The target is a DUF2240 domain-containing protein.

Target sequence: MDDLRRAIALLFRRKGREELDEKEFVLSASMDLRWFPPREAQRLLQIALEAKLLESRDGSIRPTFDVASVDVPRTFTPGPEILQVPTEAQHDVFRGLVDAIVAATKADRRTVVAGINGIQERMDIELEVAALLAARKAGVDVAPFLGRVKARLGIP

Starting binder: SKYEFLEKIIEALKAIEEFKERHSKREFVIVALRFLEFLAKNGDFGGDDIDIELAKYIMSVYKNQ

The predicted pose of the binder on its target:
Amino acid sequence: MDDLRRAIALLFRRKGREELDEKEFVLSASMDLRWFPPREAQRLLQIALEAKLLESRDGSIRPTFDVASVDVPRTFTPGPEILQVPTEAQHDVFRGLVDAIVAATKADRRTVVAGINGIQERMDIELEVAALLAARKAGVDVAPFLGRVKARLGIP
Amino acid sequence: SKYEFLEKIIEALKAIEEFKERHSKREFVIVALRFLEFLAKNGDFGGDDIDIELAKYIMSVYKNQ
């Protein structure tokens, strides 16, 4: 999270702008700053939007925090690990599925989470996918969550 | 019988493992999501364990290829 905030602050400081469109953001991260190839720069944009560190209005993207106040070390260069940072959206999906399973089964929360972790380990899949399978097993209608999980995982 | 149920589970786990050996993790995740979409439209395959239902789905989709 801190490195994600630092990368965004550095990018907007280097451009000297308060707002960019999506194309400008991607080109800045890939061509100007050379942090990532264009595809990974697009993923950085998506991660920052999902983390609520950027907001979009009418195609214009702006930081949601004070970029001038962020401490960016002189030697800072973002690595690929910032593309792996969990988002609040991921936690919301998981929590919502756990809540739905608890409501459907009346099992305690720890038992529900243990069941999800068991599926995750057995099938070697993402936590959200394991939670979807557990919810379906519990009789929960998973349709409201499918779109969000697919979007997060880049699956049409 | 108890023996028949255990054989179904073992066969299901084997089918899932065989799929995972021949395909990427991402392809397996896609199949799992398609399975959940299929169940949302059509109900279950047989009301057994989730592993058995997933295995049946995998075999039905890839048996025709």

Every structure and binding outcome described here comes from computation, with nothing measured in the lab.

Trial 1 changes Val29 to Leu in the binder's second helix, and the variant is predicted to bind worse than the starting design, our initial baseline. Valine rests against the target's Ile125. Leucine gives that up and reaches the target's Glu126, Val129, Leu153 and Ile155, while the binder's Leu36 loses touch with the target's Leu146. The longer side chain may be disturbing how the helix sits, so its wider reach buys nothing.

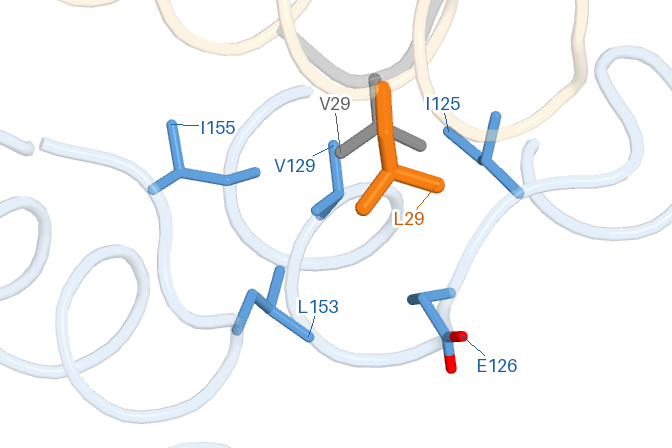
Val29 to Leu among the target's Ile125, Glu126, Val129, Leu153 and Ile155, with the old side chain in gray, the new one in orange and target residues in blue. Throughout, dashed lines are the polar contacts of just the one model drawn; the text counts only contacts that most of the models share.

Trial 2 combines Ala32 to Gly with Glu37 to Tyr, both in the second helix. The pair is predicted to be severely damaging. In the baseline, Ala32 only grazes the target's Val129, and Glu37 forms a salt bridge with the target's Lys150. The variant has no reliably modelled binding position, so there are no new contacts to read. Glycine tends to loosen a helix and tyrosine cannot supply the negative charge, so either could be responsible.

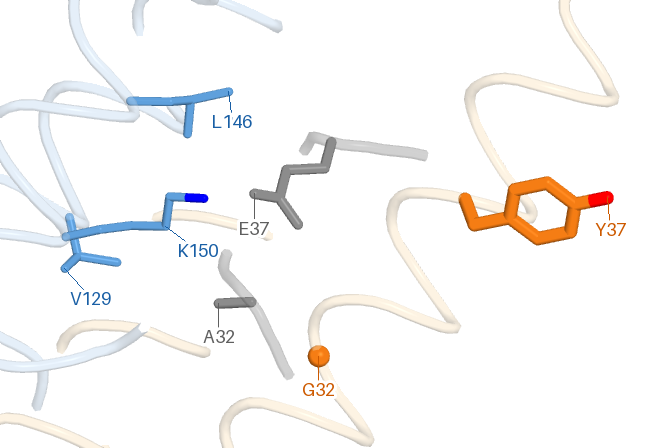
Ala32 to Gly and Glu37 to Tyr, overlaid on the baseline's pose, with the target's Val129, Leu146 and Lys150.

Trial 3 trims Leu54 to Ala in the third helix, and the design is predicted to bind much worse. Leucine lies against the target's Met123, whereas with alanine the binder cannot be placed on the target with confidence. The large nonpolar side chain may matter for supporting the binder's own helices as well as for covering the methionine.

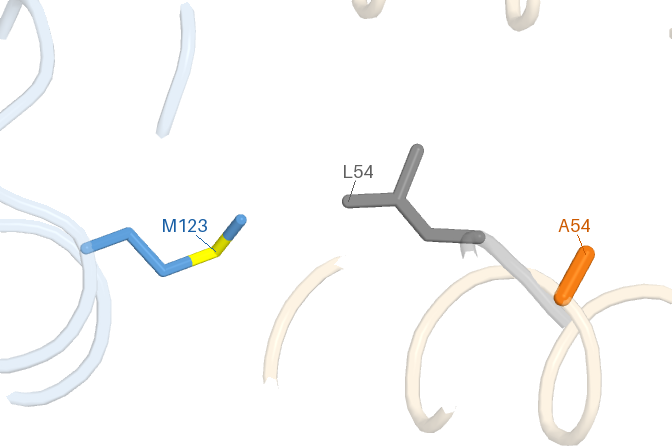
Leu54 to Ala beside the target's Met123.

In trial 4, Glu37 to Gln comes with Asp51 to Glu, a combination predicted to be damaging. Gln37 still reaches the target's Lys150, but through a hydrogen bond where there was a salt bridge. Glu51, in the third helix, keeps aspartate's salt bridge to the target's Arg122 and also leans on Met123. The lost charge at 37 is a plausible cause, though the extra length at 51 cannot be ruled out.

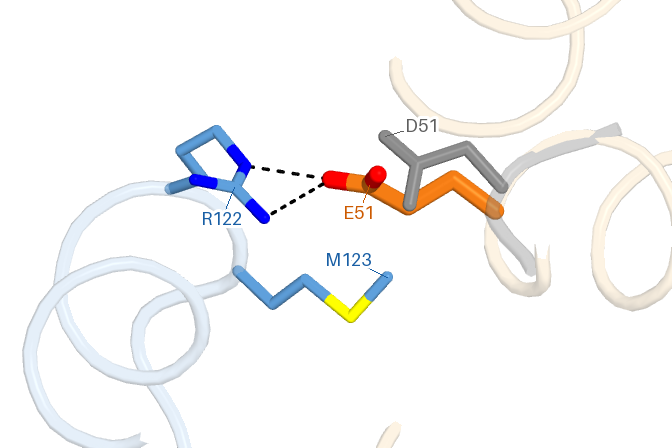
Asp51 to Glu with the target's Arg122 and Met123.

Trial 5 makes the substitutions Val29 to Glu and Leu36 to Val, and the result is predicted to bind worse. Glu29 stays on the target's Ile125, adds Glu126 and Val129, and hydrogen bonds to the backbone of Glu126. In the second helix, Leu36 spans the target's Leu132, Leu133, Arg136 and Leu146, but the shorter valine reaches only Leu132 and Leu133. New hydrogen bonds from the backbone of the binder's Leu39 and Gly43 to Arg136 do not make up the difference. Both a charge in nonpolar surroundings and a less filled groove could be costly.

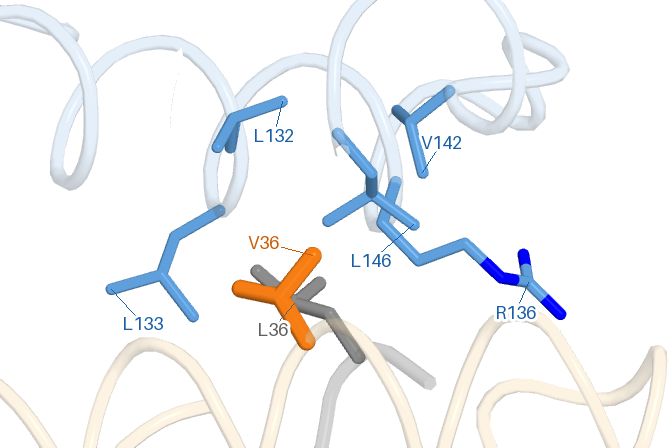
Leu36 to Val with the target's Leu132, Leu133, Arg136, Val142 and Leu146.

Trial 6 pairs Val29 to Ile with Leu33 to Phe. Together they are predicted to be tolerated, with no clear gain, so the baseline stays. Ile29 adds the target's Glu126 to its contact with Ile125. Leu33, in the second helix, touches the target's Ile155, and the phenylalanine ring extends this to Leu132, Leu146, Val149 and Lys150. The binder's Arg34 also gains a hydrogen bond to the backbone of the target's Pro156. However, the binder's Leu36 comes away from Arg136 and Leu146, which suggests that packing has mostly been redistributed.

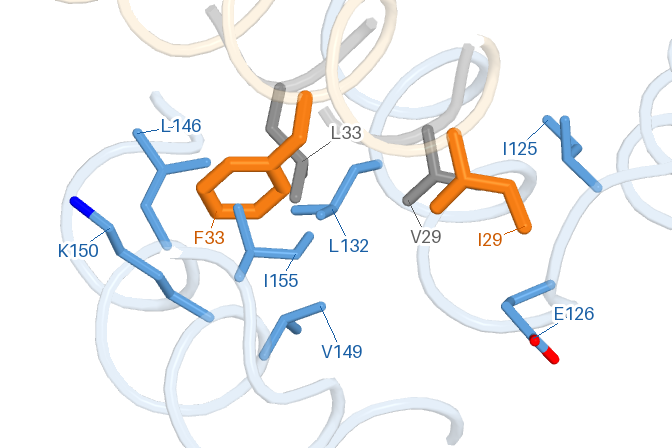
Leu33 to Phe and Val29 to Ile among the target's Ile125, Glu126, Leu132, Leu146, Val149, Lys150 and Ile155.

Trial 7 is Glu37 to Lys, which is predicted to be highly damaging. The salt bridge with the target's Lys150 loses its acidic half, and no dependable bound arrangement emerges. Repulsion between the two lysines is the likely reason. With the tyrosine and glutamine variants pointing the same way, this lone substitution makes a good case for a negative charge at 37.

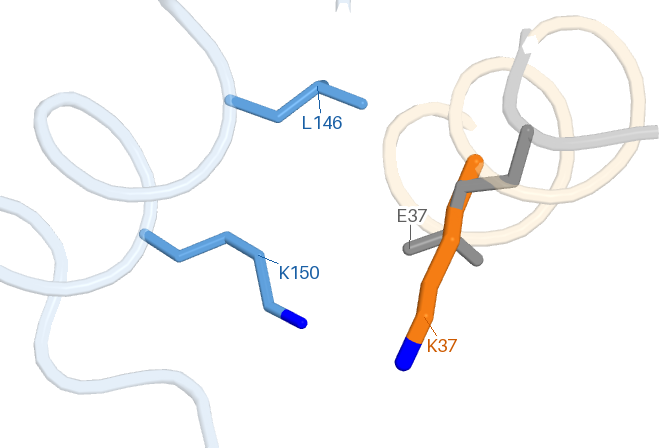
Glu37 to Lys near the target's Leu146 and Lys150.

Trial 8 swaps Ile50 to Phe in the third helix, and the variant is predicted to bind far worse. Isoleucine sits against the target's Arg136. Phenylalanine lies on the target's Leu133 and Lys137 instead, and the binder's Phe35 loses its own contact with Leu133. The ring appears to take space that a neighbor was using.

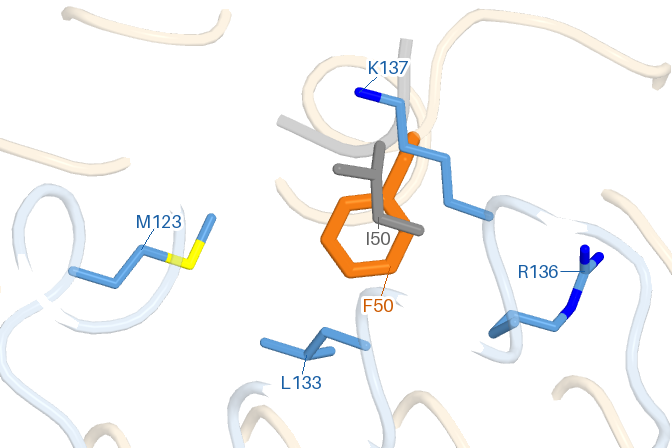
Ile50 to Phe with the target's Met123, Leu133, Arg136 and Lys137.

Trial 9, Asp51 to Asn, is predicted to bind worse. The salt bridge to the target's Arg122 becomes a hydrogen bond, and the binder's Leu54 slips off the target's Met123. Asparagine is nearly the same shape as aspartate, so the missing charge is the most natural explanation.

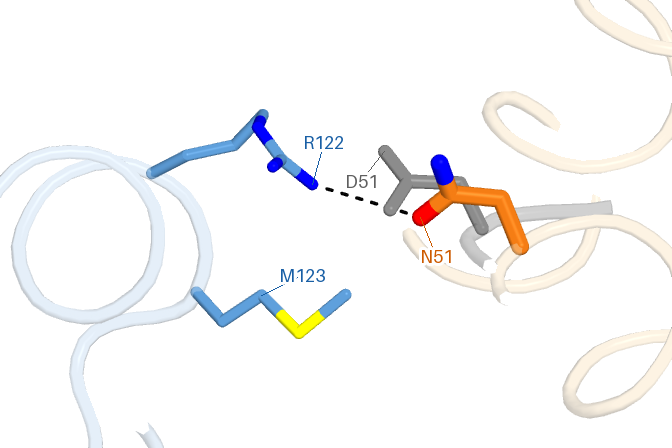
Asp51 to Asn beside the target's Arg122 and Met123.

Trial 10 introduces Arg26 to Glu and Phe28 to Leu, early in the second helix, and they are predicted to be strongly damaging. Arg26 hydrogen bonds to the backbone of the target's Leu153 and Gly154, while glutamate turns to a salt bridge with the target's Arg39. Leu28 keeps phenylalanine's partners, the target's Met123 and Ile125, with a smaller surface. The binder's Lys20, in the first helix, also loses its hydrogen bond to the backbone of Met123. The new salt bridge may draw the binder out of position, or the ring may be missed; this trial cannot separate the two.

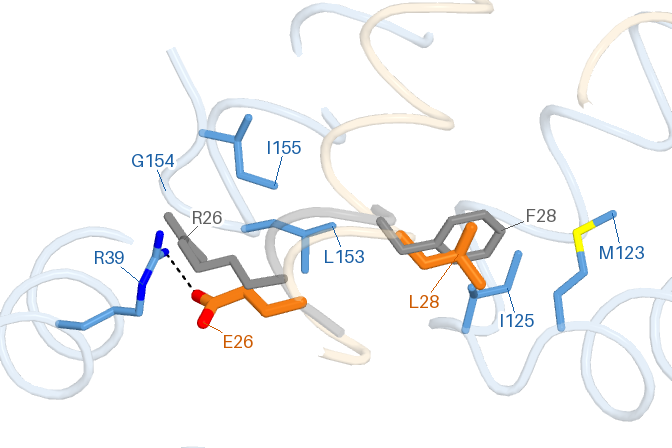
Arg26 to Glu and Phe28 to Leu with the target's Arg39, Met123, Ile125, Leu153, Gly154 and Ile155.

Trial 11 changes Phe35 to Tyr in the second helix and Asp48 to Gly in the loop that follows it. This design is predicted to bind better and becomes the baseline, carrying both substitutions forward. Tyrosine keeps phenylalanine's contact with the target's Leu133. Asp48 had no lasting contact with the target, and glycine only brushes the target's Arg136 and Lys137.

The larger changes are nearby. The backbone of the binder's Asp44 now hydrogen bonds to Arg136, and its Phe45 and Ile50 meet the target's Asp141 and Ile119 respectively, although Leu54 leaves Met123. Glycine's flexibility may let the loop settle against the target, but neither substitution is tried alone, so the credit belongs to the pair.

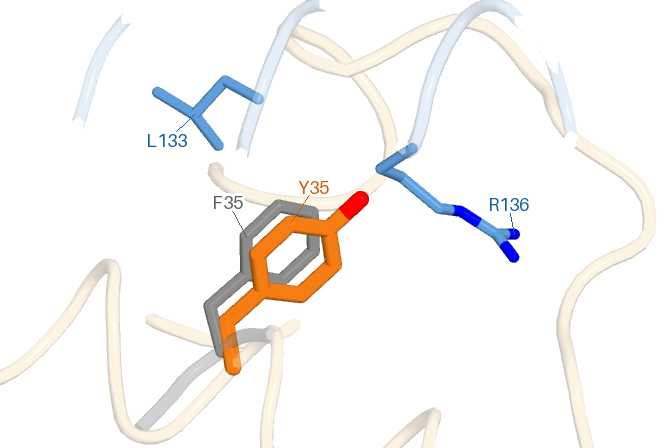
Phe35 to Tyr with the target's Leu133 and Arg136.

Trial 12 tries Arg26 to Asn, which is predicted to be neutral and is not kept. The hydrogen bonds to the backbone of the target's Leu153 and Gly154 disappear, and asparagine finds no consistent partner. Meanwhile the binder's Arg34 picks up the backbone of the target's Pro156, perhaps compensating. Arg26 thus looks dispensable here, which hints that trial 10 suffered from something beyond losing it.

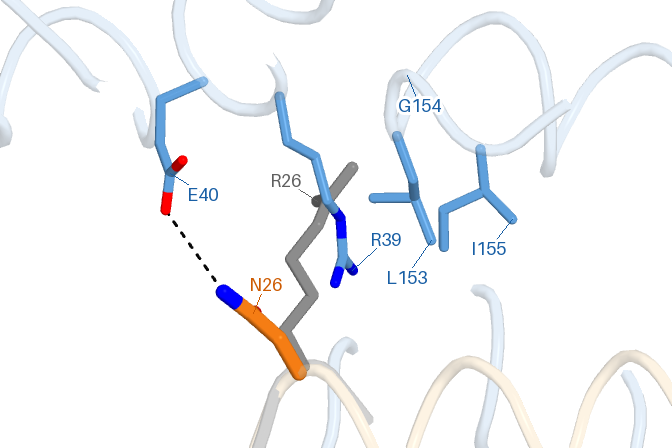
Arg26 to Asn near the target's Arg39, Glu40, Leu153, Gly154 and Ile155.

Trial 13 revisits Asp51 to Asn on the new baseline, and again the design is predicted to bind worse. A hydrogen bond to the target's Arg122 replaces the salt bridge, and this time the binder's Asp44 loses its backbone hydrogen bond to the target's Arg136. The same outcome in two backgrounds strengthens the inference that Arg122 needs a charged partner.

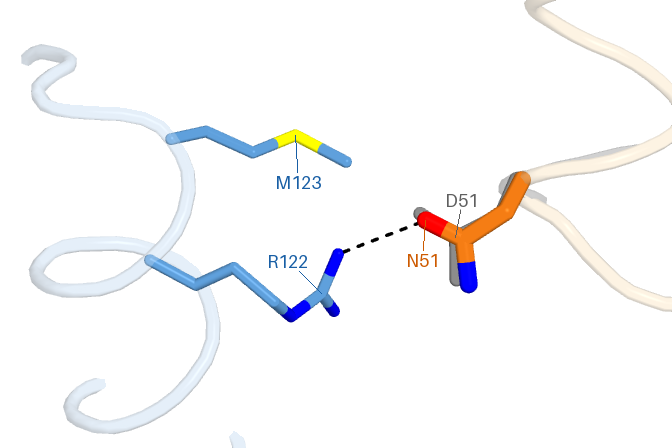
Asp51 to Asn on the updated baseline, with the target's Arg122 and Met123.

Trial 14 makes the substitution Leu36 to Ile, predicted to be very damaging. In this baseline, leucine touches the target's Leu132, Leu133, Arg136, Val142 and Leu146. Isoleucine loses Arg136 and Val142, and new contacts from the binder's Leu33 to Val129 and Leu54 to Met123 do not rescue it. Like the valine in trial 5, isoleucine branches right next to the backbone, a shape that suits a helix less well and seems a poorer fit for this groove.

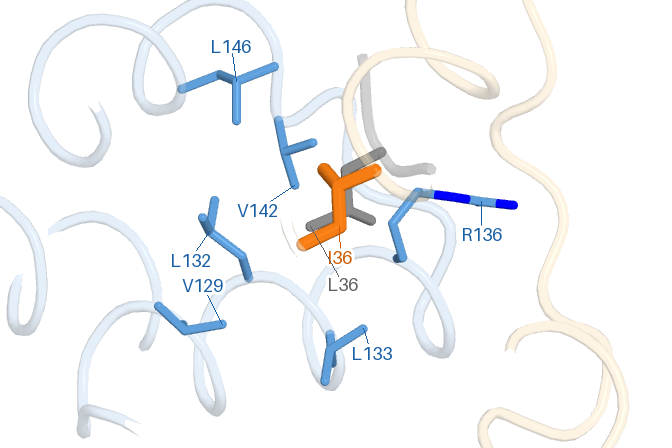
Leu36 to Ile among the target's Val129, Leu132, Leu133, Arg136, Val142 and Leu146.

Trial 15 lengthens Asp44 to Glu in the loop, and the variant is predicted to bind much worse. Aspartate holds the target's Arg136 with both a salt bridge and a backbone hydrogen bond, but glutamate makes no sustained contact with the target. The binder's Ile50 also lets go of the target's Ile119 and Lys137, though Leu54 returns to Met123. Since the charge is unchanged, the loop probably depends on aspartate's shorter geometry.

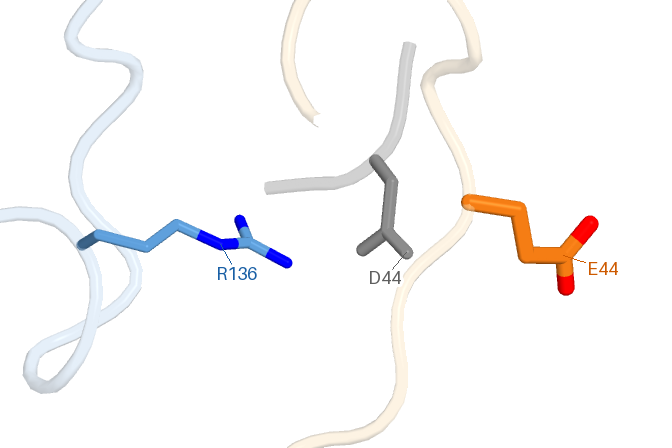
Asp44 to Glu beside the target's Arg136.

Trial 16 changes Leu39 to Phe in the binder's second helix. It is predicted to be advantageous, and Phe39 joins the baseline. Both side chains lie against the target's Arg136, but now the binder's Tyr35 also presses on that arginine and hydrogen bonds to it, and the binder's Gly47 makes a backbone-to-backbone hydrogen bond with it. In exchange, the binder's Leu36 loses the target's Val142 and Leu146, and Glu37 packs less closely against Lys150 while keeping its salt bridge. An aromatic face is a good partner for arginine, and it may help organize the surrounding residues.

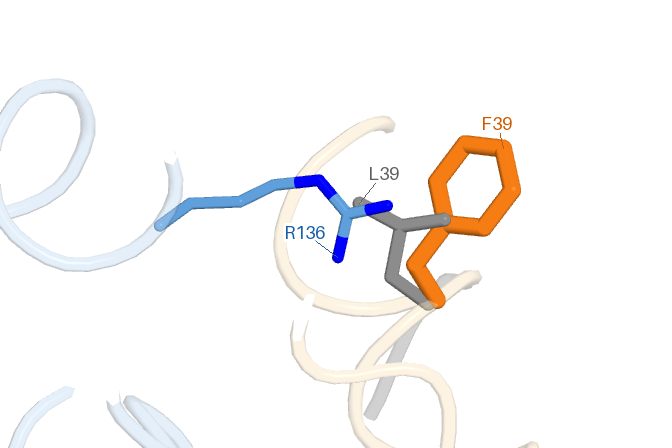
Leu39 to Phe against the target's Arg136.

Trial 17 tests Val29 to Ile on its own, and it is predicted to bind worse, so valine stays. Both residues touch the target's Ile125, and the contacts offer no explanation for the drop. The same substitution was tolerated in trial 6, but alongside Phe33 and on an earlier baseline.

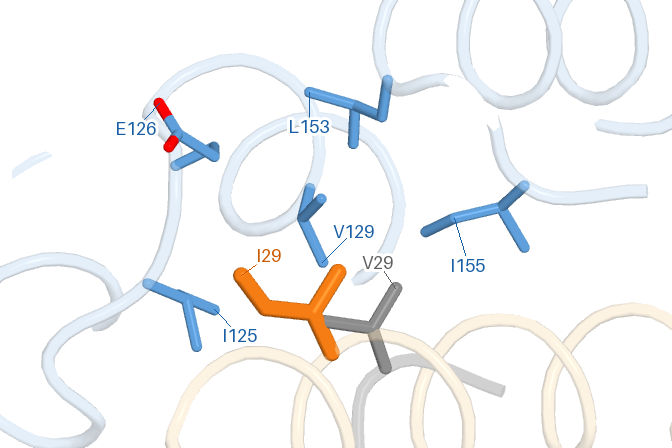
Val29 to Ile with the target's Ile125, Glu126, Val129, Leu153 and Ile155.

The best design overall is the one from trial 16, carrying Phe35 to Tyr, Asp48 to Gly and Leu39 to Phe. It is predicted to bind far better than the starting design, and its interface is modelled with confidence.

Final binder: SKYEFLEKIIEALKAIEEFKERHSKREFVIVALRYLEFFAKNGDFGGGDIDIELAKYIMSVYKNQ

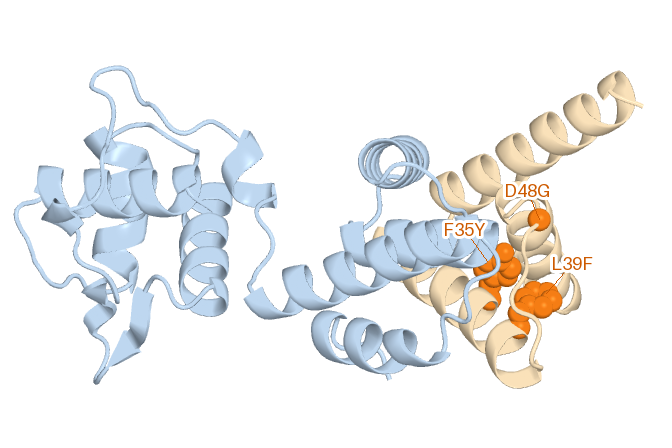
The final complex, with the target in pale blue, the binder in pale orange and the side chains that differ from the start as orange spheres.

The predictions favor a binder that surrounds the target's Arg136, since both improvements add contacts there. In the final design that means aromatic rings at binder positions 35 and 39, a short acidic Asp44, a backbone hydrogen bond from Gly47 and a salt bridge from Glu53, with glycine at 48 in the loop. They also favor acids facing the target's other basic residues, with Glu37 opposite Lys150 and Asp51 opposite Arg122.

On the nonpolar surface, the preferred binder side chains are Leu36 against the target's Leu132 and Leu133, a compact Val29 against Ile125, Ile50 against Ile119 and Leu133, and Leu54 by Met123. Phe28, over Met123 and Ile125, is prudent to keep, though it is never changed alone. Position 26 accepts asparagine, and 33 accepts phenylalanine when paired with Ile29.

The predictions disfavor neutralizing or reversing those acids, lengthening Asp44, placing a beta-branched residue at 36, enlarging 29 or 50 alone, and shrinking 54. On this target, fit and charge appear to count for more than simply touching more residues.